User: The target is a DUF4160 domain-containing protein from Pseudomonadota, and the binder is a minibinder of 73 residues. Here are the two chains.
Target sequence: MLEPLEPKAGQPIPVGEDQSVDAAPFRVVMPTISMFYGIIVALMYEDNDRHHLPHFHVRYQDFKASIAIEDGRVLAGKFPPKQLKLVQAWVELHREDLFADWTLALNGEEPFRIAPLQ
Starting binder sequence: NEEEAAEIEREYKRLVRKLIAIYRAQQAVLQELAGSDDPEERRELRRMLRGLRRRFKEVVEELEEVVARFDAQ

Co-folded model of the target and the binder:
């Protein structure tokens, strides 16, 4: 897997001239936007309608949760206390970028990567 | 006890505020670097950025120790 801030499917070689790739179903539904301390942070295109609070998703080992951007609270799921506090610290640093990514996802645009907590 | 929990939370918040300050300083240096054409100025800005990144890492390590105490509660 590639380790750039942009994890394009991790494939080392392109498919070539396959023009159907733009319409291909291999678009990641929940692209990874950051990763730190074993925590994977992602945003979901289909979960980002205007009727939901702005949020993102985190995964750590077998735990997963939805986190509110505005204050870092757990909206759904379970997350260990240590990892949650690290996520919440990260939200304080990047709240504006997280809102920008949320807006991009609402418009069907790819969210950008955000610097890890490092 | 309640005093220990309050102390842990206070230390956590202090460290987060410190991280925010260092992070914003990094962003300011990066903006200066993006607009600079002077090789000597760029060298100094990069030196400042390396120092800020080192401080950031030190504070994150301190934060890791503090958040570990939440698990112990």
Where does the binder sit, and what holds it there?

Model: Two binder helices lie against a target helix that runs from Pro81 to His94, with Tyr37, Leu117 and Gln118 from target loops at the edge. On binder helix 1, Glu9 forms a salt bridge with target Lys85. Tyr12 hydrogen-bonds to the backbone of Lys85 and Ala89 and packs against both. Val16 covers Ala89 and Glu92, Ile20 meets Leu93, and Tyr23 lies on Leu93 and His94. On helix 2, Phe56 reaches Leu93 and Gln118, Val60 reaches Tyr37 and Leu117, and Glu64 hydrogen-bonds to Tyr37. Val67 packs on Lys82, Lys85 and Leu86, Phe70 on Lys85, and Asp71 hydrogen-bonds to the backbone of Lys82.

The structures, and every gain or loss in binding described here, come from a prediction model and not from a laboratory test. Whether any of these designs really binds is unknown.

User: Trial 1 is L63K, in the middle of helix 2. What does it do?

Model: Leu63 makes only light contact with target Leu86 and Ala89. The predicted effect of the replacement is strongly negative, so the starting design remains the reference. The model no longer places the binder with confidence, which leaves no contacts to read for Lys63. A likely reason is that a charged side chain is poorly suited to nonpolar surroundings.

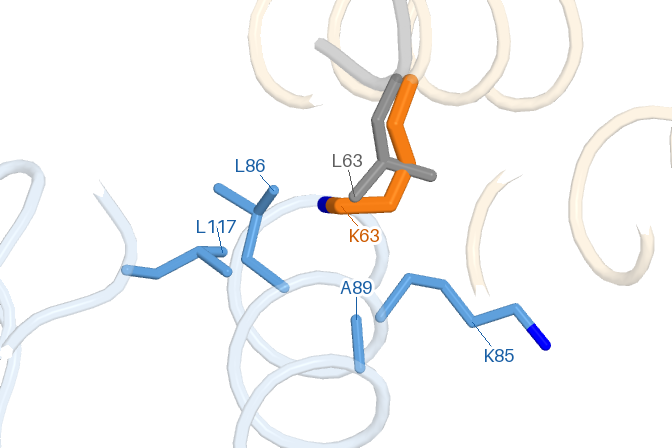
L63K laid onto the earlier design's pose, with the old side chain in gray, the new one in orange and target Lys85, Leu86, Ala89 and Leu117 in blue. The close-ups each come from a single predicted structure, whose polar contacts are dashed; the text goes by what most predictions agree on, which may be fewer bonds.

User: Trial 2 is D71I, near the end of helix 2. Does a nonpolar side chain work there?

Model: Asp71 packs on target Lys82 and hydrogen-bonds to its backbone. With Ile71, the modelled interface deteriorates severely, and the reference stays as it is. The binding pose becomes uncertain, so no new contacts can be described. Isoleucine cannot replace the aspartate's hydrogen bond, which may contribute, but that alone hardly explains so large a fall.

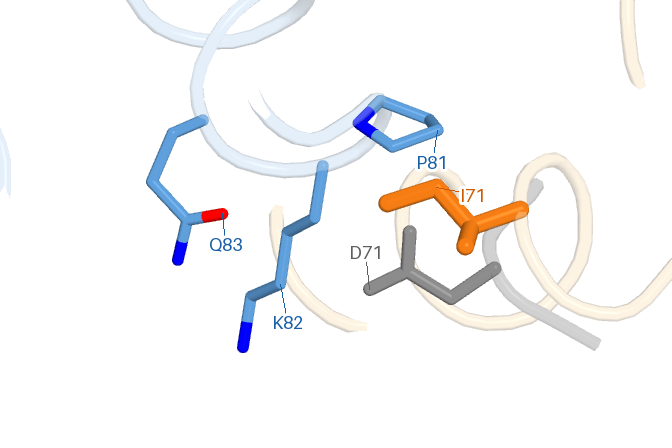
D71I laid onto the earlier design's pose, beside target Pro81, Lys82 and Gln83.

User: Trial 3 is E9Y + V60T + A68L. One replacement is on helix 1 and two are on helix 2. How do they fare together?

Model: Glu9 holds Lys85 through a salt bridge, Val60 packs on Tyr37 and Leu117, and Ala68 just grazes Lys82. Predicted affinity is far lower with all three changed, and none is carried forward. The model loses confidence in where the binder docks. Tyr9 lacks the negative charge that pairs with Lys85, a plausible part of the loss, though the trial cannot separate the three replacements.

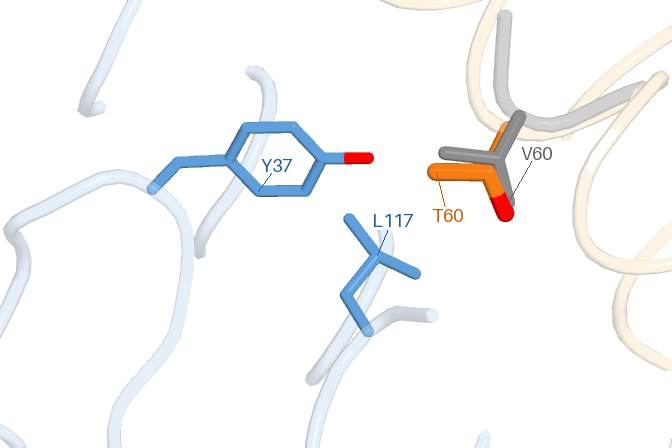
V60T, one of the three replacements, laid onto the earlier design's pose near target Tyr37 and Leu117.

User: Trial 4 is A25E + D38G + A68D, placed on helix 1, in the loop between the helices and on helix 2. What changes?

Model: Ala25 and Asp38 have no steady contact with the target, and Ala68 only brushes Lys82. The modelled interface improves, and all three replacements enter the reference. Glu25 and Gly38 still make no steady target contact, while Asp68 packs on Lys82 and forms a salt bridge with it. Opposite charges make that new pairing a likely contributor, but the three replacements are not tested apart.

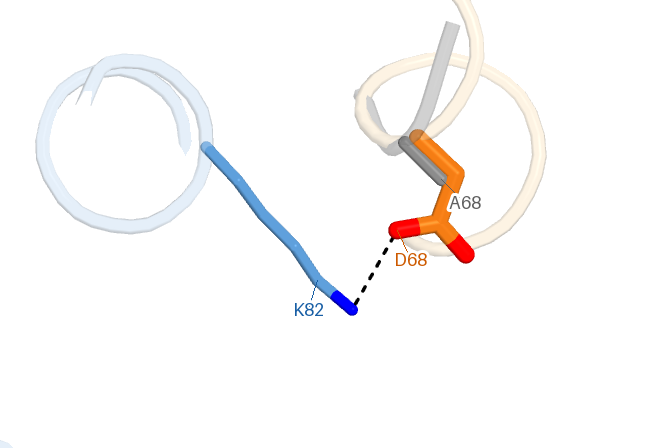
A68D, one of the three replacements, beside target Lys82.

User: Trial 5 is E9K + L19D + F70Y, with two replacements on helix 1 and one on helix 2. What is the prediction?

Model: In the reference, Glu9 forms its salt bridge with Lys85, Leu19 lightly touches Leu93 and Leu117, and Phe70 packs on Lys85. The predicted effect is strongly negative, so the reference keeps all three original residues. No dependable pose remains from which to read the new side chains. Lys9 would set one positive charge near another, and Asp19 would bring charge close to two leucines. Either could hurt, but the shares cannot be divided.

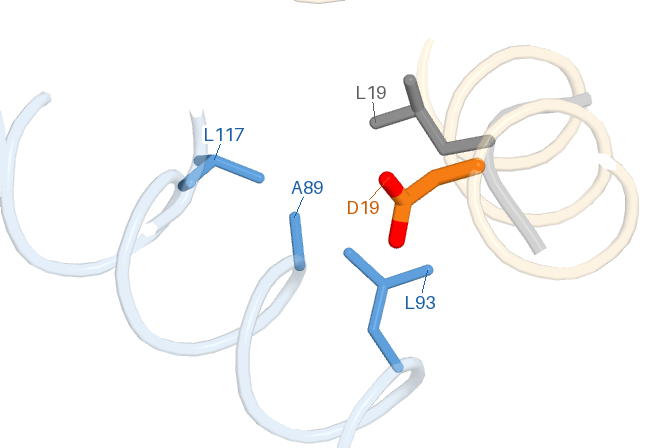
L19D, one of the three replacements, laid onto the earlier design's pose near target Ala89, Leu93 and Leu117.

User: Trial 6 is I20V on helix 1, a small trim of a nonpolar side chain. Does it matter?

Model: Ile20 packs on target Leu93. With valine there, predicted affinity is higher, and Val20 joins the reference. Val20 packs on both Glu92 and Leu93, but elsewhere Val60 loses its packing on Tyr37 and Leu117. Contacts are both gained and lost, so they do not clearly explain the improvement.

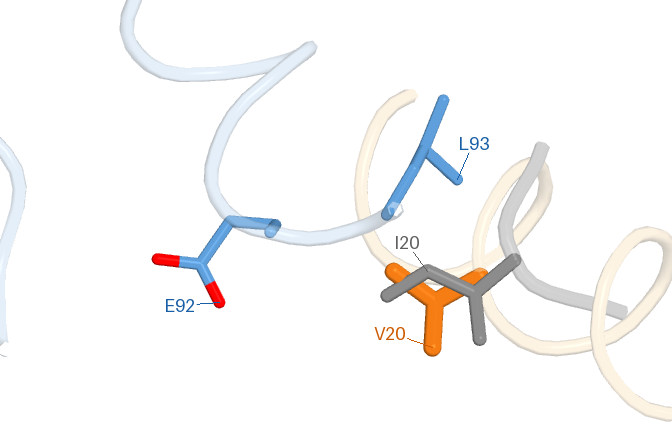
I20V beside target Glu92 and Leu93.

User: Trial 7 is V16F + R53S + E64M. Position 16 is on helix 1, and the other two are on helix 2. What happens?

Model: Val16 packs on Ala89 and Glu92, Arg53 has no steady target contact, and Glu64 packs on Tyr37 and hydrogen-bonds to it. The modelled interface deteriorates severely, and the reference is unchanged. The complex is no longer predicted with confidence, so the fate of each contact is unknown. Phenylalanine is much larger than valine and may be too bulky beside Ala89, but the other two replacements could share the blame.

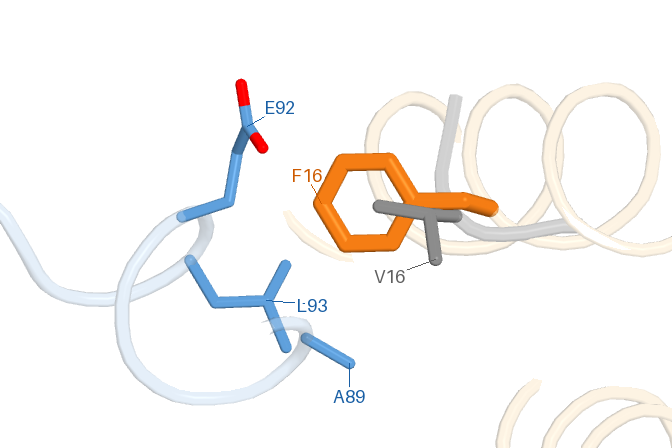
V16F, one of the three replacements, near target Ala89, Glu92 and Leu93.

User: Trial 8 is L19I + F70Y + D71R, one replacement on helix 1 and two near the end of helix 2. How does the model rate it?

Model: Leu19 makes slight contact with Leu93 and Leu117, Phe70 packs on Lys85, and Asp71 packs on Lys82. Predicted affinity drops sharply, so these replacements are dropped. Once more the model gives no trustworthy placement. Arg71 would put a positive charge near Lys82, and repulsion between them is a reasonable suspicion, though not one this combination can prove.

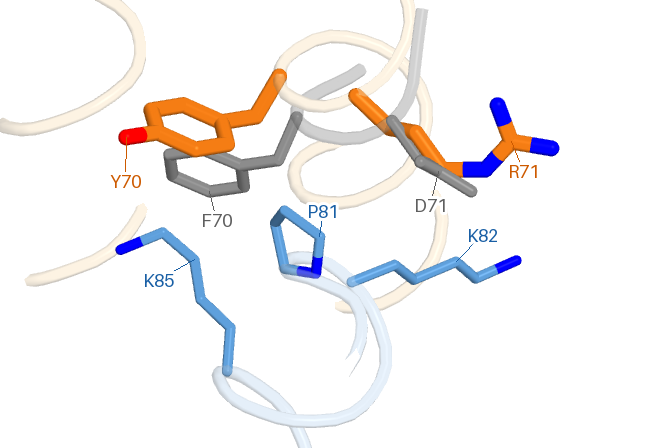
D71R + F70Y, two of the three replacements, laid onto the earlier design's pose near target Pro81, Lys82 and Lys85.

User: Trial 9 is Y23K + E64L + F70Q. Two aromatic side chains and one acid are exchanged. What follows?

Model: Tyr23, on helix 1, packs on Leu93 and His94. On helix 2, Glu64 packs on Tyr37 and hydrogen-bonds to it, while Phe70 packs on Lys85. The predicted effect is positive, and all three replacements enter the reference.

Lys23 keeps the packing on Leu93 and His94, and its side chain adds a hydrogen bond to the backbone of Leu93. Leu64 gives up the hydrogen bond but packs on Tyr37 and Leu86, and Gln70 touches Lys85 only lightly. Elsewhere, Leu19 now packs on Leu93, and the Arg53 side chain hydrogen-bonds to the backbone of Gln118. Leucine's nonpolar character suits Leu86 and the ring of Tyr37, but the gain belongs to the three replacements as a set.

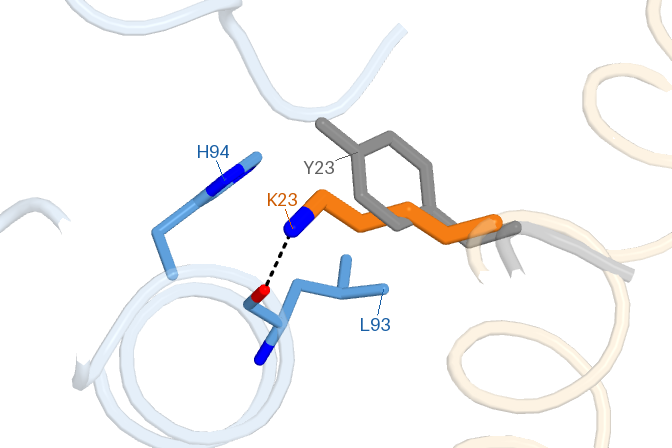
Y23K, one of the three replacements, with the old binder laid onto the new pose near target Leu93 and His94.

User: Trial 10 is R50M, on helix 2. Is the arginine doing anything?

Model: Arg50 has no steady contact with the target. The predicted effect is about neutral, and the reference keeps Arg50. Met50 makes no steady contact either, which fits a position that contributes little directly to the interface.

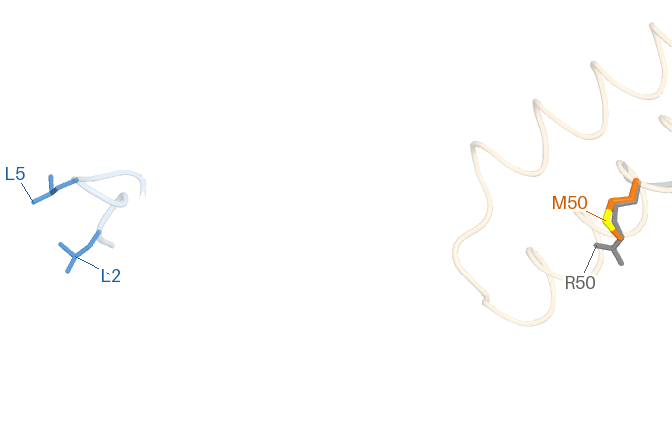
R50M, with target Leu2 and Leu5 drawn nearby.

User: Trial 11 is L19A, on helix 1. What if that side chain is cut back?

Model: Leu19 packs on Leu93 in the current reference. Predicted affinity is practically unchanged, and Leu19 stays. Ala19 has only a faint contact with Leu93, and two hydrogen bonds disappear elsewhere: Lys23 to the backbone of Leu93, and Arg53 to the backbone of Gln118. The lost contacts would suggest a penalty, so they do not explain the flat result.

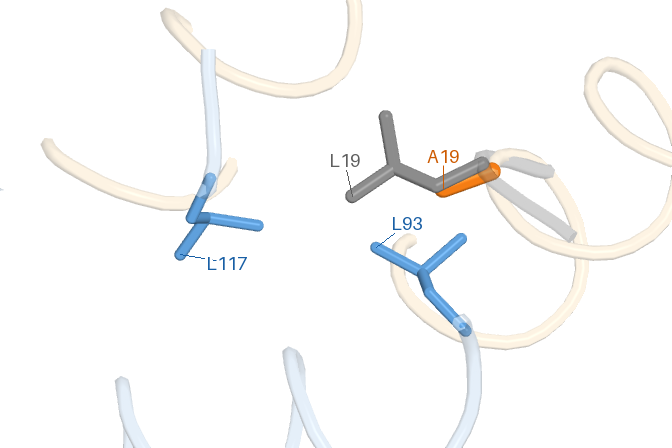
L19A beside target Leu93 and Leu117.

User: Trial 12 is E9R + Y12W + F56M, with two replacements on helix 1 and one on helix 2. Do they help or hurt?

Model: Glu9 pairs with Lys85. Tyr12 packs on Lys85 and Ala89 and hydrogen-bonds to the backbone of both. Phe56 packs on Leu93 and Gln118. The modelled interface deteriorates plainly, though the binder is still placed, and the reference does not change.

Arg9 has no steady target contact. Trp12 packs on Lys85, Gln88 and Ala89 but loses the hydrogen bonds, and Met56 barely reaches Gln118. Leu19 also loses its packing on Leu93, and Arg53 its hydrogen bond to Gln118. Losing the charge pairing at Lys85 is one likely cost among several that cannot be separated.

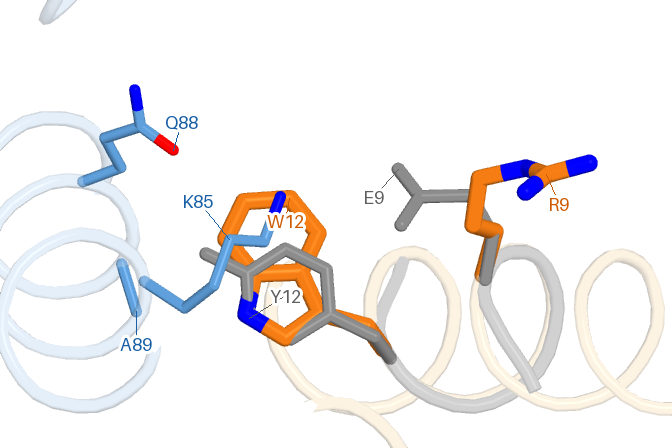
Y12W + E9R, two of the three replacements, near target Lys85, Gln88 and Ala89.

User: Trial 13 is D71P, near the end of helix 2. Can proline stand in for the aspartate?

Model: Asp71 packs on Lys82. The predicted effect is close to nil, so the reference keeps Asp71. Pro71 has no steady target contact. Around it, Asp68 exchanges its salt bridge with Lys82 for a hydrogen bond made by its own backbone, Gln70 packs on Lys85, and Val20 loses its packing on Leu93. The contact from Asp71 therefore seems dispensable in this reference, perhaps because Asp68 still engages Lys82.

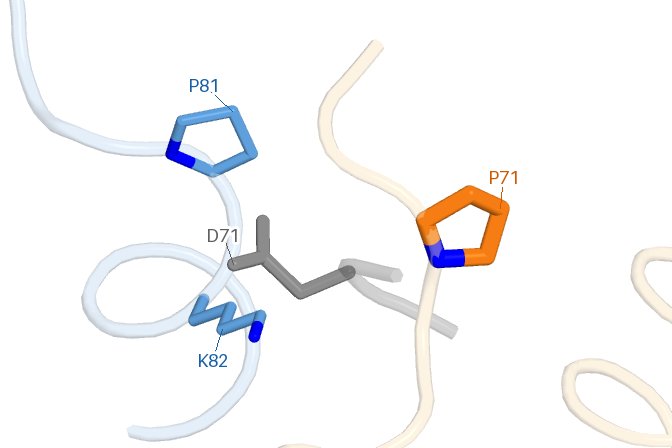
D71P beside target Pro81 and Lys82.

User: Trial 14 is Q70M, also on helix 2. Does a longer nonpolar side chain gain anything?

Model: Gln70 touches Lys85 only lightly. Predicted affinity stays about level, and Gln70 is retained. Met70 does pack on Lys85, yet the extra contact brings no clear benefit. Lys85 is already engaged by Glu9, Tyr12 and Val67, which may leave little to gain.

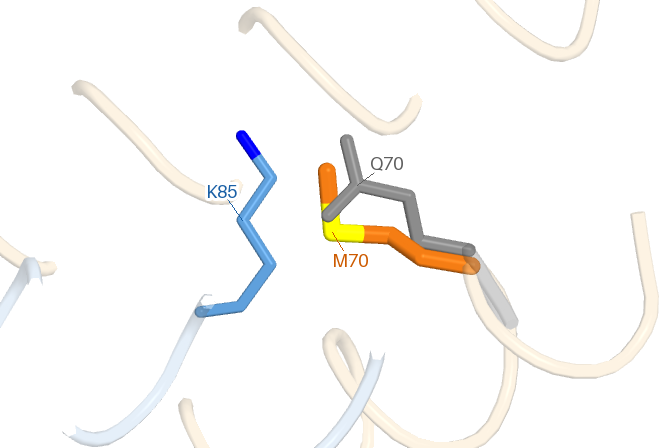
Q70M beside target Lys85.

User: Trial 15 is V16F + K23R + L49N, two replacements on helix 1 and one on helix 2. What does the model say?

Model: Val16 packs on Ala89 and Glu92. Lys23 packs on Leu93 and His94 and hydrogen-bonds to the backbone of Leu93. Leu49 has no steady target contact. The predicted effect is strongly negative, and nothing is carried forward. The binder's position is again unresolved. The bulk of Phe16 is a plausible cause, but this trial does not isolate it from Arg23 or Asn49.

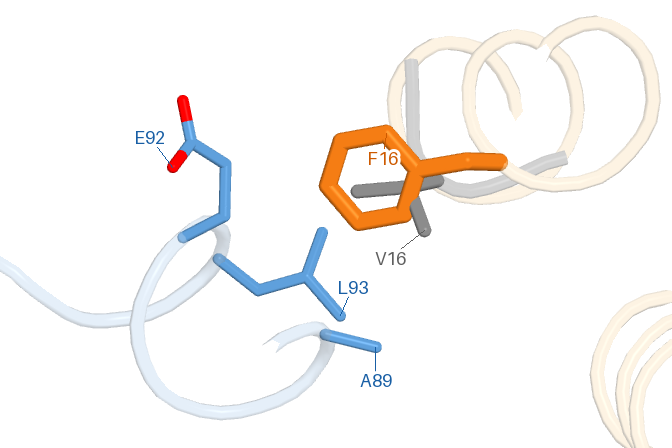
V16F, one of the three replacements, near target Ala89, Glu92 and Leu93.

User: Trial 16 is V16Y alone, on helix 1. How does it come out?

Model: Val16 still packs on Ala89 and Glu92 in the reference. The modelled interface deteriorates severely with tyrosine, so Val16 remains. The model cannot settle on a pose, and this time no other replacement is involved. The likeliest reading is that a large aromatic side chain does not fit where valine does.

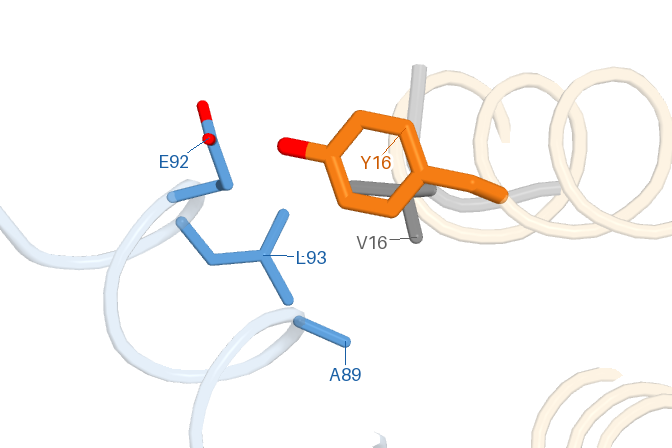
V16Y near target Ala89, Glu92 and Leu93.

User: Trial 17 is K57L, on helix 2. Does removing that charge change anything?

Model: Lys57 only skims target Gln118. Predicted affinity is essentially the same, and the reference keeps Lys57. Leu57 touches Gln118 just as lightly, which fits a position at the margin of the interface.

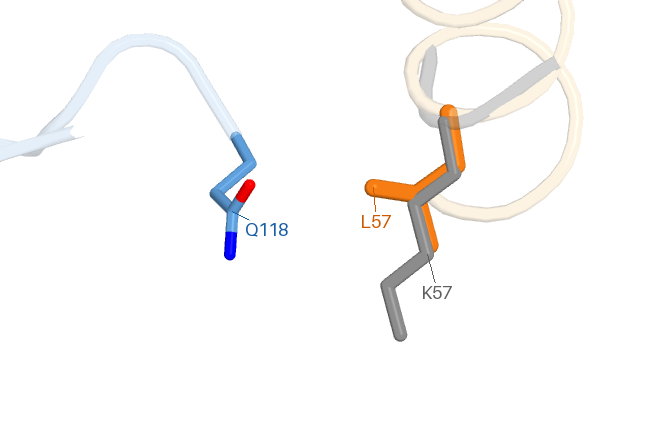
K57L beside target Gln118.

User: Which design is best overall, and what does this target want from a binder?

Model: The best is the reference set in trial 9, which also carries the replacements from trials 4 and 6. Its predicted affinity is far higher than that of the starting design, and its pose is modelled with confidence.
Final binder sequence: NEEEAAEIEREYKRLVRKLVAIKREQQAVLQELAGSDGPEERRELRRMLRGLRRRFKEVVEELLEVVDRQDAQ

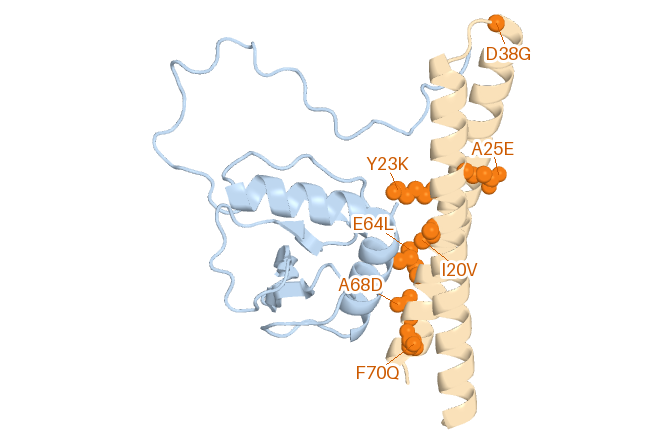
The whole final complex, with the target in pale blue, the binder in pale orange and the side chains that differ from the start as orange spheres.

The predictions favor a binder that matches the target helix from Pro81 to His94. Its lysines call for acids: Glu9 pairs with Lys85, and Asp68 with Lys82. Both lessons keep some doubt, because every replacement at these positions comes in company. Tyr12 adds hydrogen bonds to the helix backbone, and the one trial that changes it, alongside two others, is worse.

Facing Ala89 and Glu92, position 16 needs a modest nonpolar side chain. Valine serves, tyrosine alone is predicted to be very harmful, and both combinations with phenylalanine fail as well. At position 20, valine is favored over isoleucine. Position 63 should stay nonpolar, since lysine there is strongly disfavored.

Lys23 against Leu93 and His94, and Leu64 against Tyr37 and Leu86, belong to a favorable set, although neither is tested alone. Phe56, Val60 and Val67 supply further packing, with Val60 meeting Leu117 and Gln118 in the final design.

Other positions are more forgiving. Leucine and alanine score alike at 19, as do glutamine and methionine at 70. Position 71 accepts aspartate or proline in the later reference, but isoleucine is strongly disfavored in the starting design, and arginine appears only in a failed combination. Positions 50 and 57 tolerate a swap to a nonpolar side chain without clear gain. The main things to avoid are bulk at position 16, a charge at position 63 and, more tentatively, positive charges facing Lys82 or Lys85.